Substitutions in an antibody Fv against a Rhodothermus PqqD family protein

The target was a PqqD family protein from Rhodothermus: MARYEPDPRVNFTRFDEGEGVLLHLETKSYYTLNATGVFIWEQLEAGRRTIEALVAALLDHYEVTQEEAERQVRAFLEELEQEGLVQRQV

The starting Fv, with heavy (HC) and light (LC) chains each numbered sequentially: VH: EVQLVESGGGLVQPGGSLRLSCAASGFTFSSYSMNWVRQAPGKGLEWVGQILDKDFDYTTHYAESVKGRFTISRDDSKNSLYLQMNSLKTEDTAVYYCARGRKKKDKDGGYWGQGTTVTVSS VL: DIVMTQTPLSLSVTPGQPASISCKSSQSLDYLGRSTFLNWVLQKPGQSPQRLIYEASNRLSGVPDRFSGSGSGTDFTLKISRVEAEDVGVYYCMQTYSSPTFGQGTKLEIK

Predicted structure:
Amino acid sequence: MARYEPDPRVNFTRFDEGEGVLLHLETKSYYTLNATGVFIWEQLEAGRRTIEALVAALLDHYEVTQEEAERQVRAFLEELEQEGLVQRQV
Amino acid sequence: EVQLVESGGGLVQPGGSLRLSCAASGFTFSSYSMNWVRQAPGKGLEWVGQILDKDFDYTTHYAESVKGRFTISRDDSKNSLYLQMNSLKTEDTAVYYCARGRKKKDKDGGYWGQGTTVTVSS
Amino acid sequence: DIVMTQTPLSLSVTPGQPASISCKSSQSLDYLGRSTFLNWVLQKPGQSPQRLIYEASNRLSGVPDRFSGSGSGTDFTLKISRVEAEDVGVYYCMQTYSSPTFGQGTKLEIK
């Protein structure tokens, strides 16, 4: 089961209304987060590192279907991996 | 007191268009997903689609039977949910309900409007 | 789409007697053994639908304890231990694992 590790060089800043930004301090990659993205990032930092754990966290917090929760988590992690903000480990 | 009131139903010919509204009150509308559910005369319930809240960027999902023809939108500043129905077919004839999505903390039986009737007939 | 199949489609019950409704889904509604995305909905005559049971077995507020839900995976049951006149209506199972779908409905009548 794949694990996703936040890159230790990423700075997270949370804004009003629950949005935020990730900045990679070396590459200067800049990624904005909506409220769902902030929630998932905070779960990653708290130690939830698998798709299954992150989906479970979304389902505990939001009223959404399992299918939608999985879609949100996978899309988010894929994009963060592409931006170098997390590393996927098998 | 939570209230959901649908309006905009009526008689329309096949191929026509109609826009339904749902006025919400008594709760923080912007923090709930919203659903449309319909019931054809003498038939069971059919989920039509949903629109998620701001935390999910108002993402929409639709039943296959209406995809591409119906569009759900919302205006949180007016506490209103909308259903734009295009290319209507006779099988779209139904009572249309708006329904509030449930949060895990909510123990109530859910909140549905009274329904508004759409009749698609030549 | 997940297909939901109810049996029976109609029940006629003497007041005070039990009733049982079965619901089967075309795929499992369980997630990691923690959540079961099965709901029971009642539509009383002339009224809008209302949810009775969530997560297969949890009664919502105001639902009498004569209603009980059970099951997991693909097989679910709603039981009413002692049917009363106010219980008449159409009962639907509904999955919320994916895009929601309903069973065909079971009409409960008093004989």
């Amino acid at each position: 089961m794949a694990r996703y590790e936040p890159d230790p060089r990423v700075n997270f800043t949370r804004f009003d209304e629950g949005e935020g930004v990730l900045l990679h301090l070396e590459t200067k990659s800049y990624y904005t987060l909506n409220a769902t993205g902030v929630f998932i990032w905070e779960q990653l930092e708290a130690g939830r590192r698998t798709i299954e754990a992150l989906v479970a966290a979304l389902l505990d917090h939001y009223e959404v279907t399992q299918e939608e929760a999985e879609r949100q988590v996978r899309a988010f992690l894929e994009e963060l991996e592409q931006e170098g903000l997390v590393q996927r480990q098998v | 007191e939570v209230q959901l009131v649908e309006s905009g139903g009526g008689l329309v010919q096949p191929g026509g268009s109609l826009r339904l509204s749902c006025a919400a009150s008594g709760f923080t509308f912007s923090s709930y997903s919203m659903n449309w559910v319909r019931q054809a005369p003498g038939k069971g319930l059919e989920w039509v689609g949903q629109i998620l809240d701001k935390d999910f960027d108002y993402t929409t999902h639709y039943a296959e039977s209406v995809k591409g023809r119906f569009t759900i939108s919302r205006d949180d500043s007016k506490n209103s949910l909308y259903l734009q129905m295009n290319s209507l077919k006779t099988e779209d004839t139904a009572v249309y309900y708006c329904a509030r999505g449930r949060k895990k903390k909510d123990k109530d039986g859910g909140y549905w409007g009274q329904g508004t009737t759409v009749t698609v007939s030549s | 789409d997940i297909v939901m199949t109810q049996t029976p489609l109609s029940l006629s019950v003497t007041p005070g007697q039990p009733a049982s409704i079965s619901c089967k889904s075309s795929q499992s509604l369980d997630y990691l053994g923690r959540s079961t995305f099965l709901n029971w909905v009642l539509q009383k005559p002339g009224q809008s639908p209302q949810r009775l049971i969530y997560e297969a077995s949890n009664r919502l507020s105001g639902v009498p304890d004569r209603f009980s839900g059970s099951g997991s995976g693909t097989d679910f049951t709603l039981k009413i231990s002692r049917v009363e006149a106010e219980d008449v209506g159409v009962y639907y199972c509904m999955q919320t694992y994916s895009s929601p779908t309903f069973g065909q409905g079971t009409k409960l009548e008093i004989k």

All structures and substitution effects were inferred from computational predictions rather than measured.

The first step was HC S31G in CDR-H1, where the serine had no consistent contact with the target. Predicted binding persisted essentially unchanged, and the starting design was kept. Glycine made no consistent contact either, so there was probably little to gain or lose.

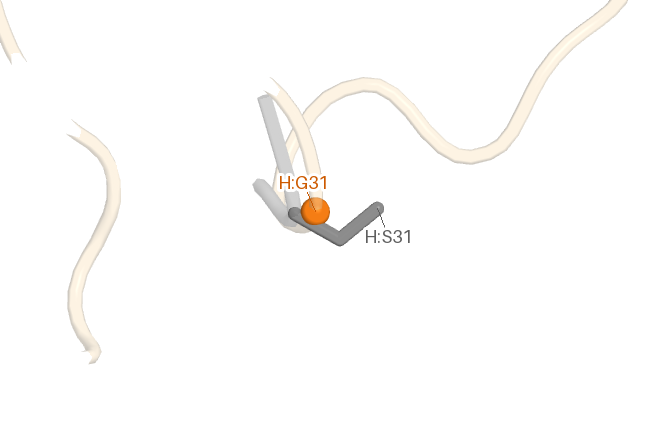
HC S31G, with the old side chain gray and the new residue orange; target residues, otherwise blue, are too distant to appear. Each close-up shows one of several predicted models, with close polar atoms joined by dashes; the text counts only contacts that most of the models share.

HC D57S, in CDR-H2, replaced an aspartate hydrogen-bonded to target Asn34. The target was expected to find this much the same partner, and the aspartate stayed. Serine made the bond too, suggesting that a polar group sufficed without the charge.

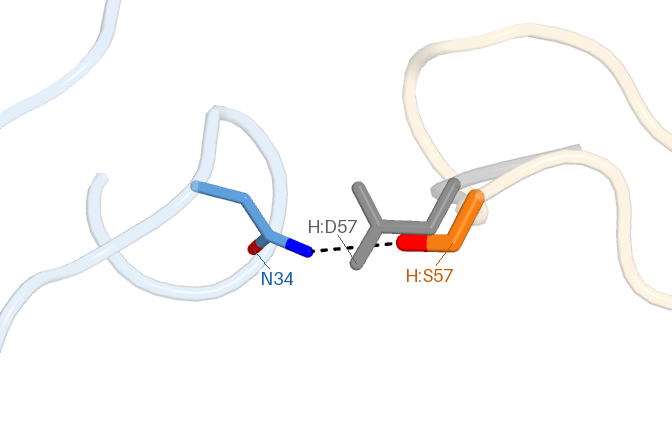
HC D57S beside target Asn34.

LC Y97D changed a CDR-L3 tyrosine that lay against target Gln66 and hydrogen-bonded to it, while its backbone paired with that of Gln66 and Glu67. With aspartate, the modelled binder held the target less firmly. No reliable pose emerged, but losing the ring and bringing an acid near Glu67 could both have cost something.

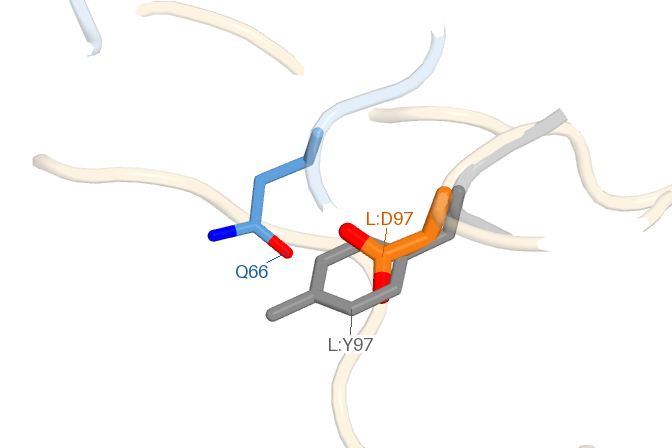
LC Y97D beside target Gln66.

HC F56Q replaced the CDR-H2 phenylalanine nestled among target Thr36, Leu58, Tyr62, Val64 and Gln72. In this variant, the computed interaction was greatly weakened. The binder could not be placed with certainty; presumably a polar amide was a poor match for this largely hydrophobic pocket.

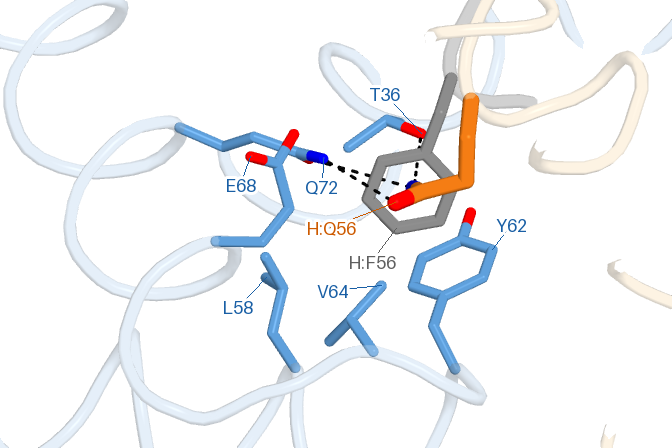
HC F56Q among target Thr36, Leu58, Tyr62, Val64 and Gln72.

LC Y31D, in CDR-L1, exchanged a tyrosine resting on target Val55, Leu59 and Gln66. The change seemed to hurt predicted binding badly. There was no dependable pose, though a short, charged side chain would be unlikely to cover valine and leucine as the ring had.

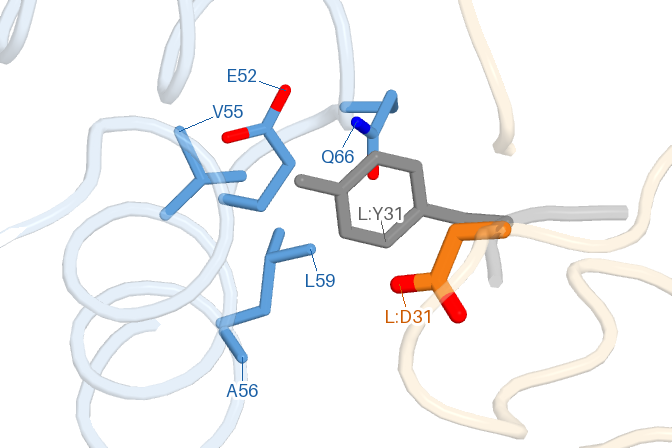
LC Y31D near target Val55, Leu59 and Gln66.

HC G101Y put a ring on a CDR-H3 position that only grazed target Glu63. Relative to the starting design, predicted binding improved, and this became the best design so far. Tyrosine also only grazed Glu63, so the contacts did not explain the gain.

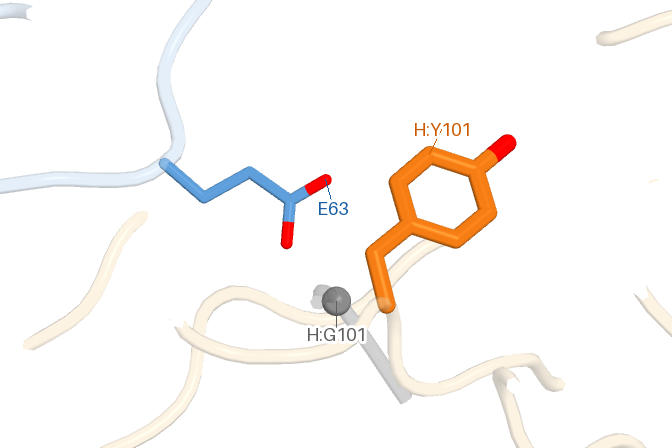
HC G101Y beside target Glu63.

On that background, HC F56V revisited the phenylalanine in the pocket around target Tyr62 and Val64. The target was predicted to find this a far looser partner. No trustworthy pose was obtained, but valine's failure alongside glutamine's suggested that the pocket needed size or ring shape as well as hydrophobicity.

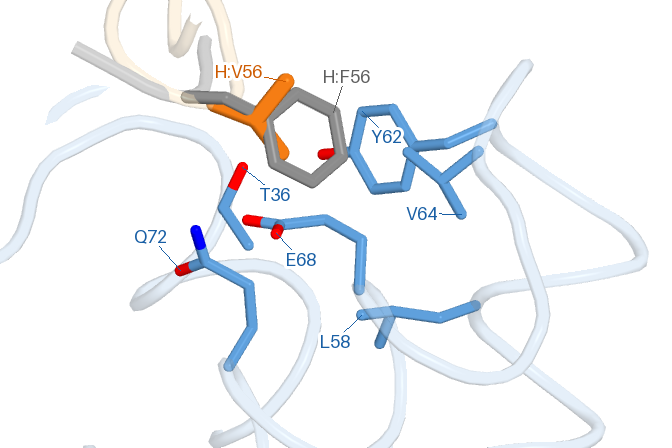
HC F56V among target Thr36, Leu58, Tyr62, Val64 and Gln72.

The next step combined HC D57P, LC F37D and LC S98Y. The aspartate had bonded to target Asn34, the CDR-L1 phenylalanine had covered Leu59 and Gln66, and the CDR-L3 serine had touched Glu67. With these substitutions, the modelled binder held the target much less firmly and had no well-defined pose. A lost hydrogen bond, a charge beside Leu59 or crowding near Glu67 might each have contributed.

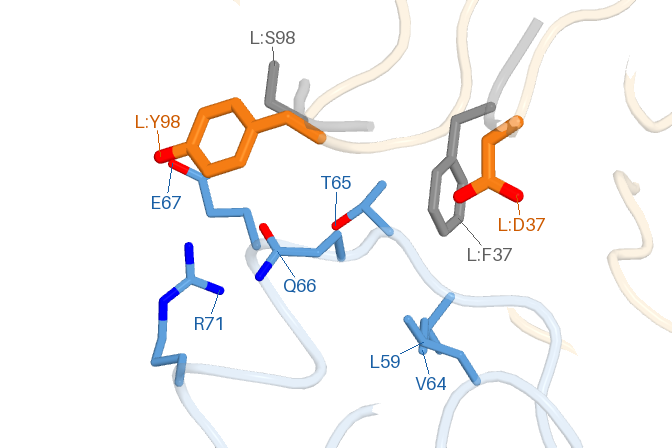
LC S98Y and F37D laid onto the earlier pose, near target Leu59, Gln66 and Glu67.

LC Y31R replaced the tyrosine that by now touched target Val55, Ala56, Leu59 and Gln66 and bonded to the Glu52 backbone. In this variant, the predicted interaction was severely weakened, and its geometry was uncertain. Since both charges had fared badly here, this helical surface probably favored an uncharged ring.

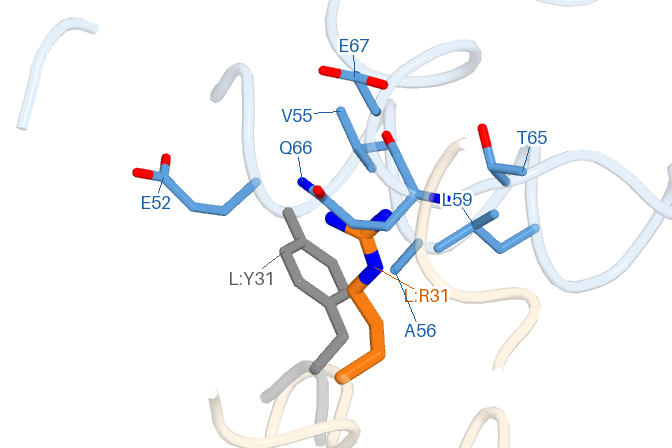
LC Y31R laid onto the earlier pose, near target Glu52, Val55, Ala56, Leu59 and Gln66.

LC S35Y enlarged a CDR-L1 serine that had no lasting contact with the target. The change seemed to help predicted binding greatly and was carried forward with HC G101Y. The tyrosine lay across target Ala56, Leu59 and Asp60, hydrogen-bonding to Asp60 and the Ala56 backbone. LC Tyr31 gave up its contacts with Glu52 and Ala56, apparently a small price for a ring that covered more of the helix and brought a hydroxyl within reach of it.

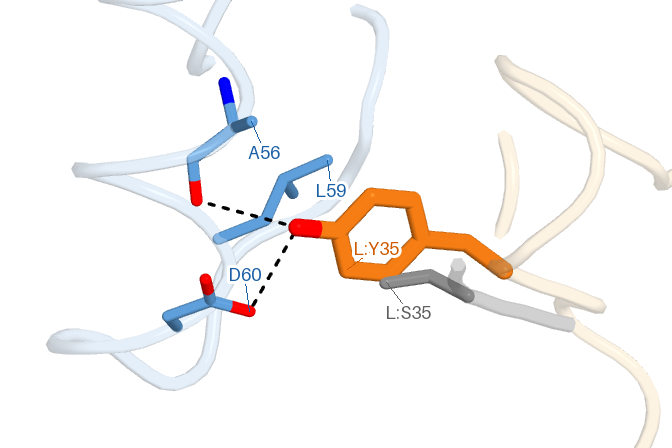
LC S35Y beside target Ala56, Leu59 and Asp60.

LC Y31R, Y35M and T96H then came together. Both tyrosines had rested on the target helix bearing Leu59, while the CDR-L3 threonine had only brushed Thr65 and Gln66. Relative to the best design so far, computed binding deteriorated sharply, leaving no reliable pose. LC Y31R had been very damaging alone and might have sufficed, so the other substitutions could not be judged.

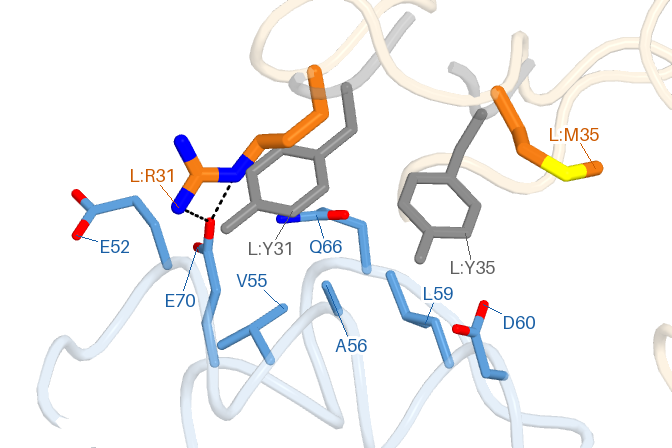
LC Y31R and Y35M near target Val55, Ala56, Leu59, Asp60 and Gln66.

HC D55M was combined with LC Y97T and S98N. The CDR-H2 aspartate had touched target Ala35 and Tyr62, bonding to Tyr62 and, through its backbone, to Thr36; the LC pair had engaged Gln66 and Glu67. The target was expected to find this variant a looser partner. Methionine added packing against Thr36 and Phe39 but lost the Tyr62 bond, threonine kept the backbone pairing but lost the additional Gln66 bond, and asparagine still touched Glu67. Contacts also shifted elsewhere, so the missing bonds were only one possible cause.

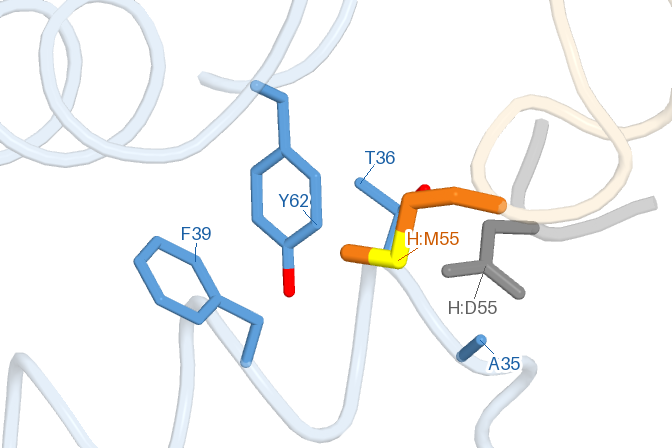
HC D55M among target Ala35, Thr36, Phe39 and Tyr62.

HC S31G and S33N in CDR-H1 came with HC D106S in CDR-H3. Of the old residues, only HC Ser33 had even a slight contact, with target Glu63. With these substitutions, the modelled binder held the target more firmly, and all three were kept. HC Asn33 hydrogen-bonded to the Glu63 backbone, while the other two still made no consistent contact. The longer amide's reach offered a plausible explanation, but no variant tested it alone.

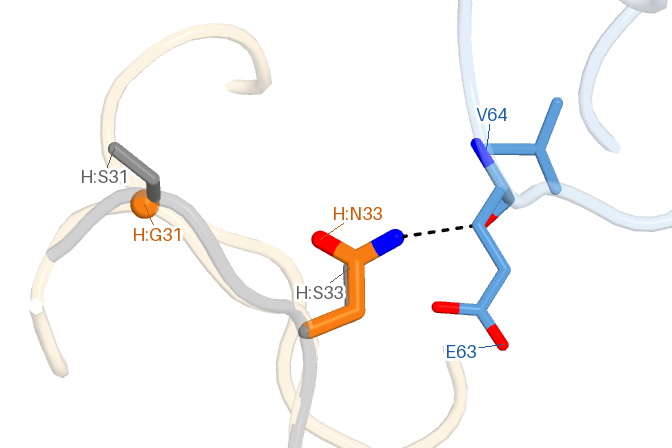
HC S33N and S31G with target Glu63 and Val64.

HC D57S was tried on this new background, where the aspartate both bonded to and leaned on target Asn34. In the variant, the predicted interaction was roughly preserved, and the aspartate was retained. Serine kept the bond without the packing, which apparently mattered little.

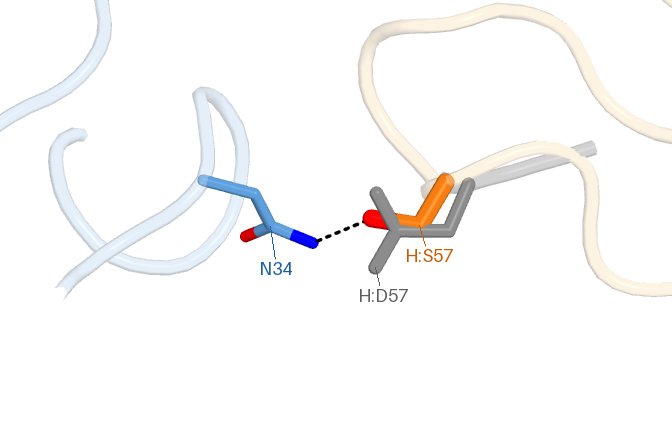
HC D57S beside target Asn34.

HC F56L and T59S were joined by LC Y31F. The phenylalanine had contacted target Thr36, Tyr62, Val64 and Gln72, the CDR-H2 threonine nothing consistently, and the tyrosine Val55, Leu59 and Gln66. The combination seemed to hurt predicted binding. LC Phe31 kept the tyrosine's contacts and HC Ser59 skimmed Gln72, but HC Leu56 no longer reached Val64 or Gln72. An underfilled pocket would fit the earlier results there, although this step did not isolate it.

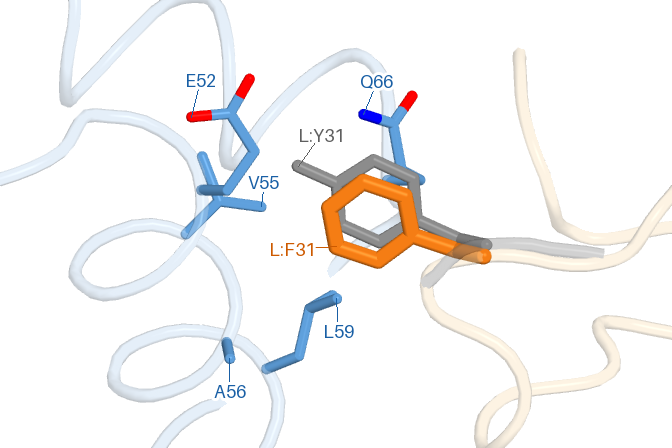
LC Y31F near target Val55, Leu59 and Gln66.

LC Y97T, on its own, replaced the tyrosine engaging target Gln66 and Glu67. Against the best design so far, computed binding deteriorated. Backbone pairing and packing against Gln66 survived, but the additional Gln66 hydrogen bond went, and new links from LC Tyr31 to target Glu70 and LC Arg51 to target Glu63 did not compensate. Together with the aspartate result, this suggested that the tyrosine side chain itself mattered.

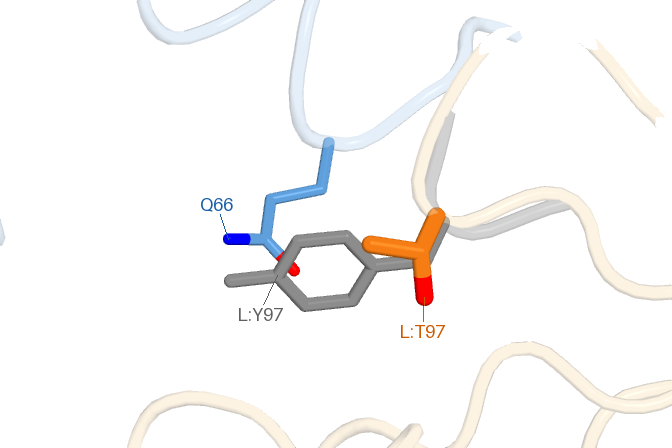
LC Y97T beside target Gln66.

HC D55Y, HC Y101E and LC F37Y altered, respectively, the aspartate against target Ala35, Thr36 and Tyr62, the tyrosine grazing Glu63, and the phenylalanine on Leu59 and Gln66. The target was predicted to find this a much looser partner. Without a dependable pose, crowding by either new tyrosine could not be distinguished from repulsion between the glutamate and Glu63.

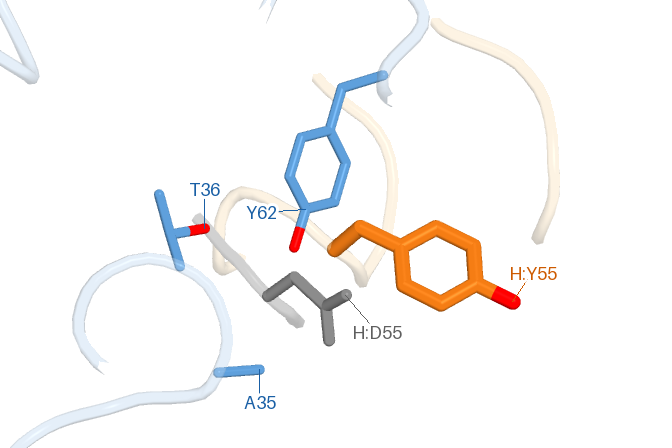
HC D55Y near target Ala35, Thr36 and Tyr62.

The best design overall carried HC S31G, S33N, G101Y and D106S with LC S35Y. Its interface was modelled with confidence, and its predicted binding was far better than the starting design's.

Its sequence was: VH: EVQLVESGGGLVQPGGSLRLSCAASGFTFSGYNMNWVRQAPGKGLEWVGQILDKDFDYTTHYAESVKGRFTISRDDSKNSLYLQMNSLKTEDTAVYYCARYRKKKSKDGGYWGQGTTVTVSS VL: DIVMTQTPLSLSVTPGQPASISCKSSQSLDYLGRYTFLNWVLQKPGQSPQRLIYEASNRLSGVPDRFSGSGSGTDFTLKISRVEAEDVGVYYCMQTYSSPTFGQGTKLEIK

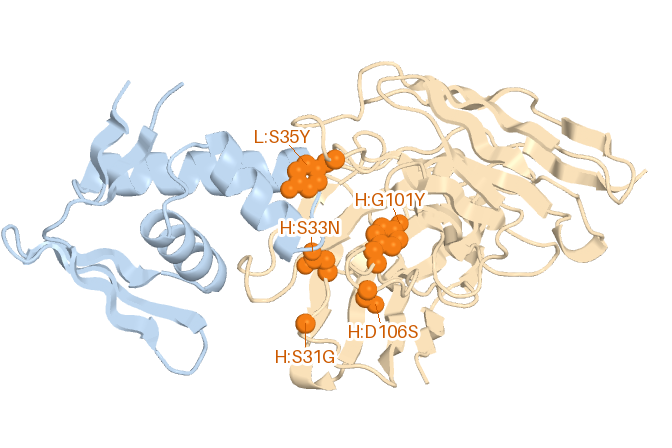
The final complex, with the target pale blue, the binder pale orange and side chains differing from the start as orange spheres.

The predictions favored aromatic side chains at the main contacts: HC Phe56 in the pocket by target Tyr62 and Val64, LC Tyr31 and Tyr35 on the helix around target Leu59, and LC Tyr97 against target Gln66. LC Phe37 shared the Leu59 surface, although it was changed only in combinations. HC Tyr101 was also favored, for reasons the contacts left open. Among the polar contacts, HC position 57 accepted aspartate or serine opposite target Asn34, and the favored design had HC Asn33 reaching the target's Glu63 backbone. The predictions argued against smaller or polar replacements for HC Phe56, either charge at LC position 31, and short side chains at LC position 97, even when the backbone pairing survived.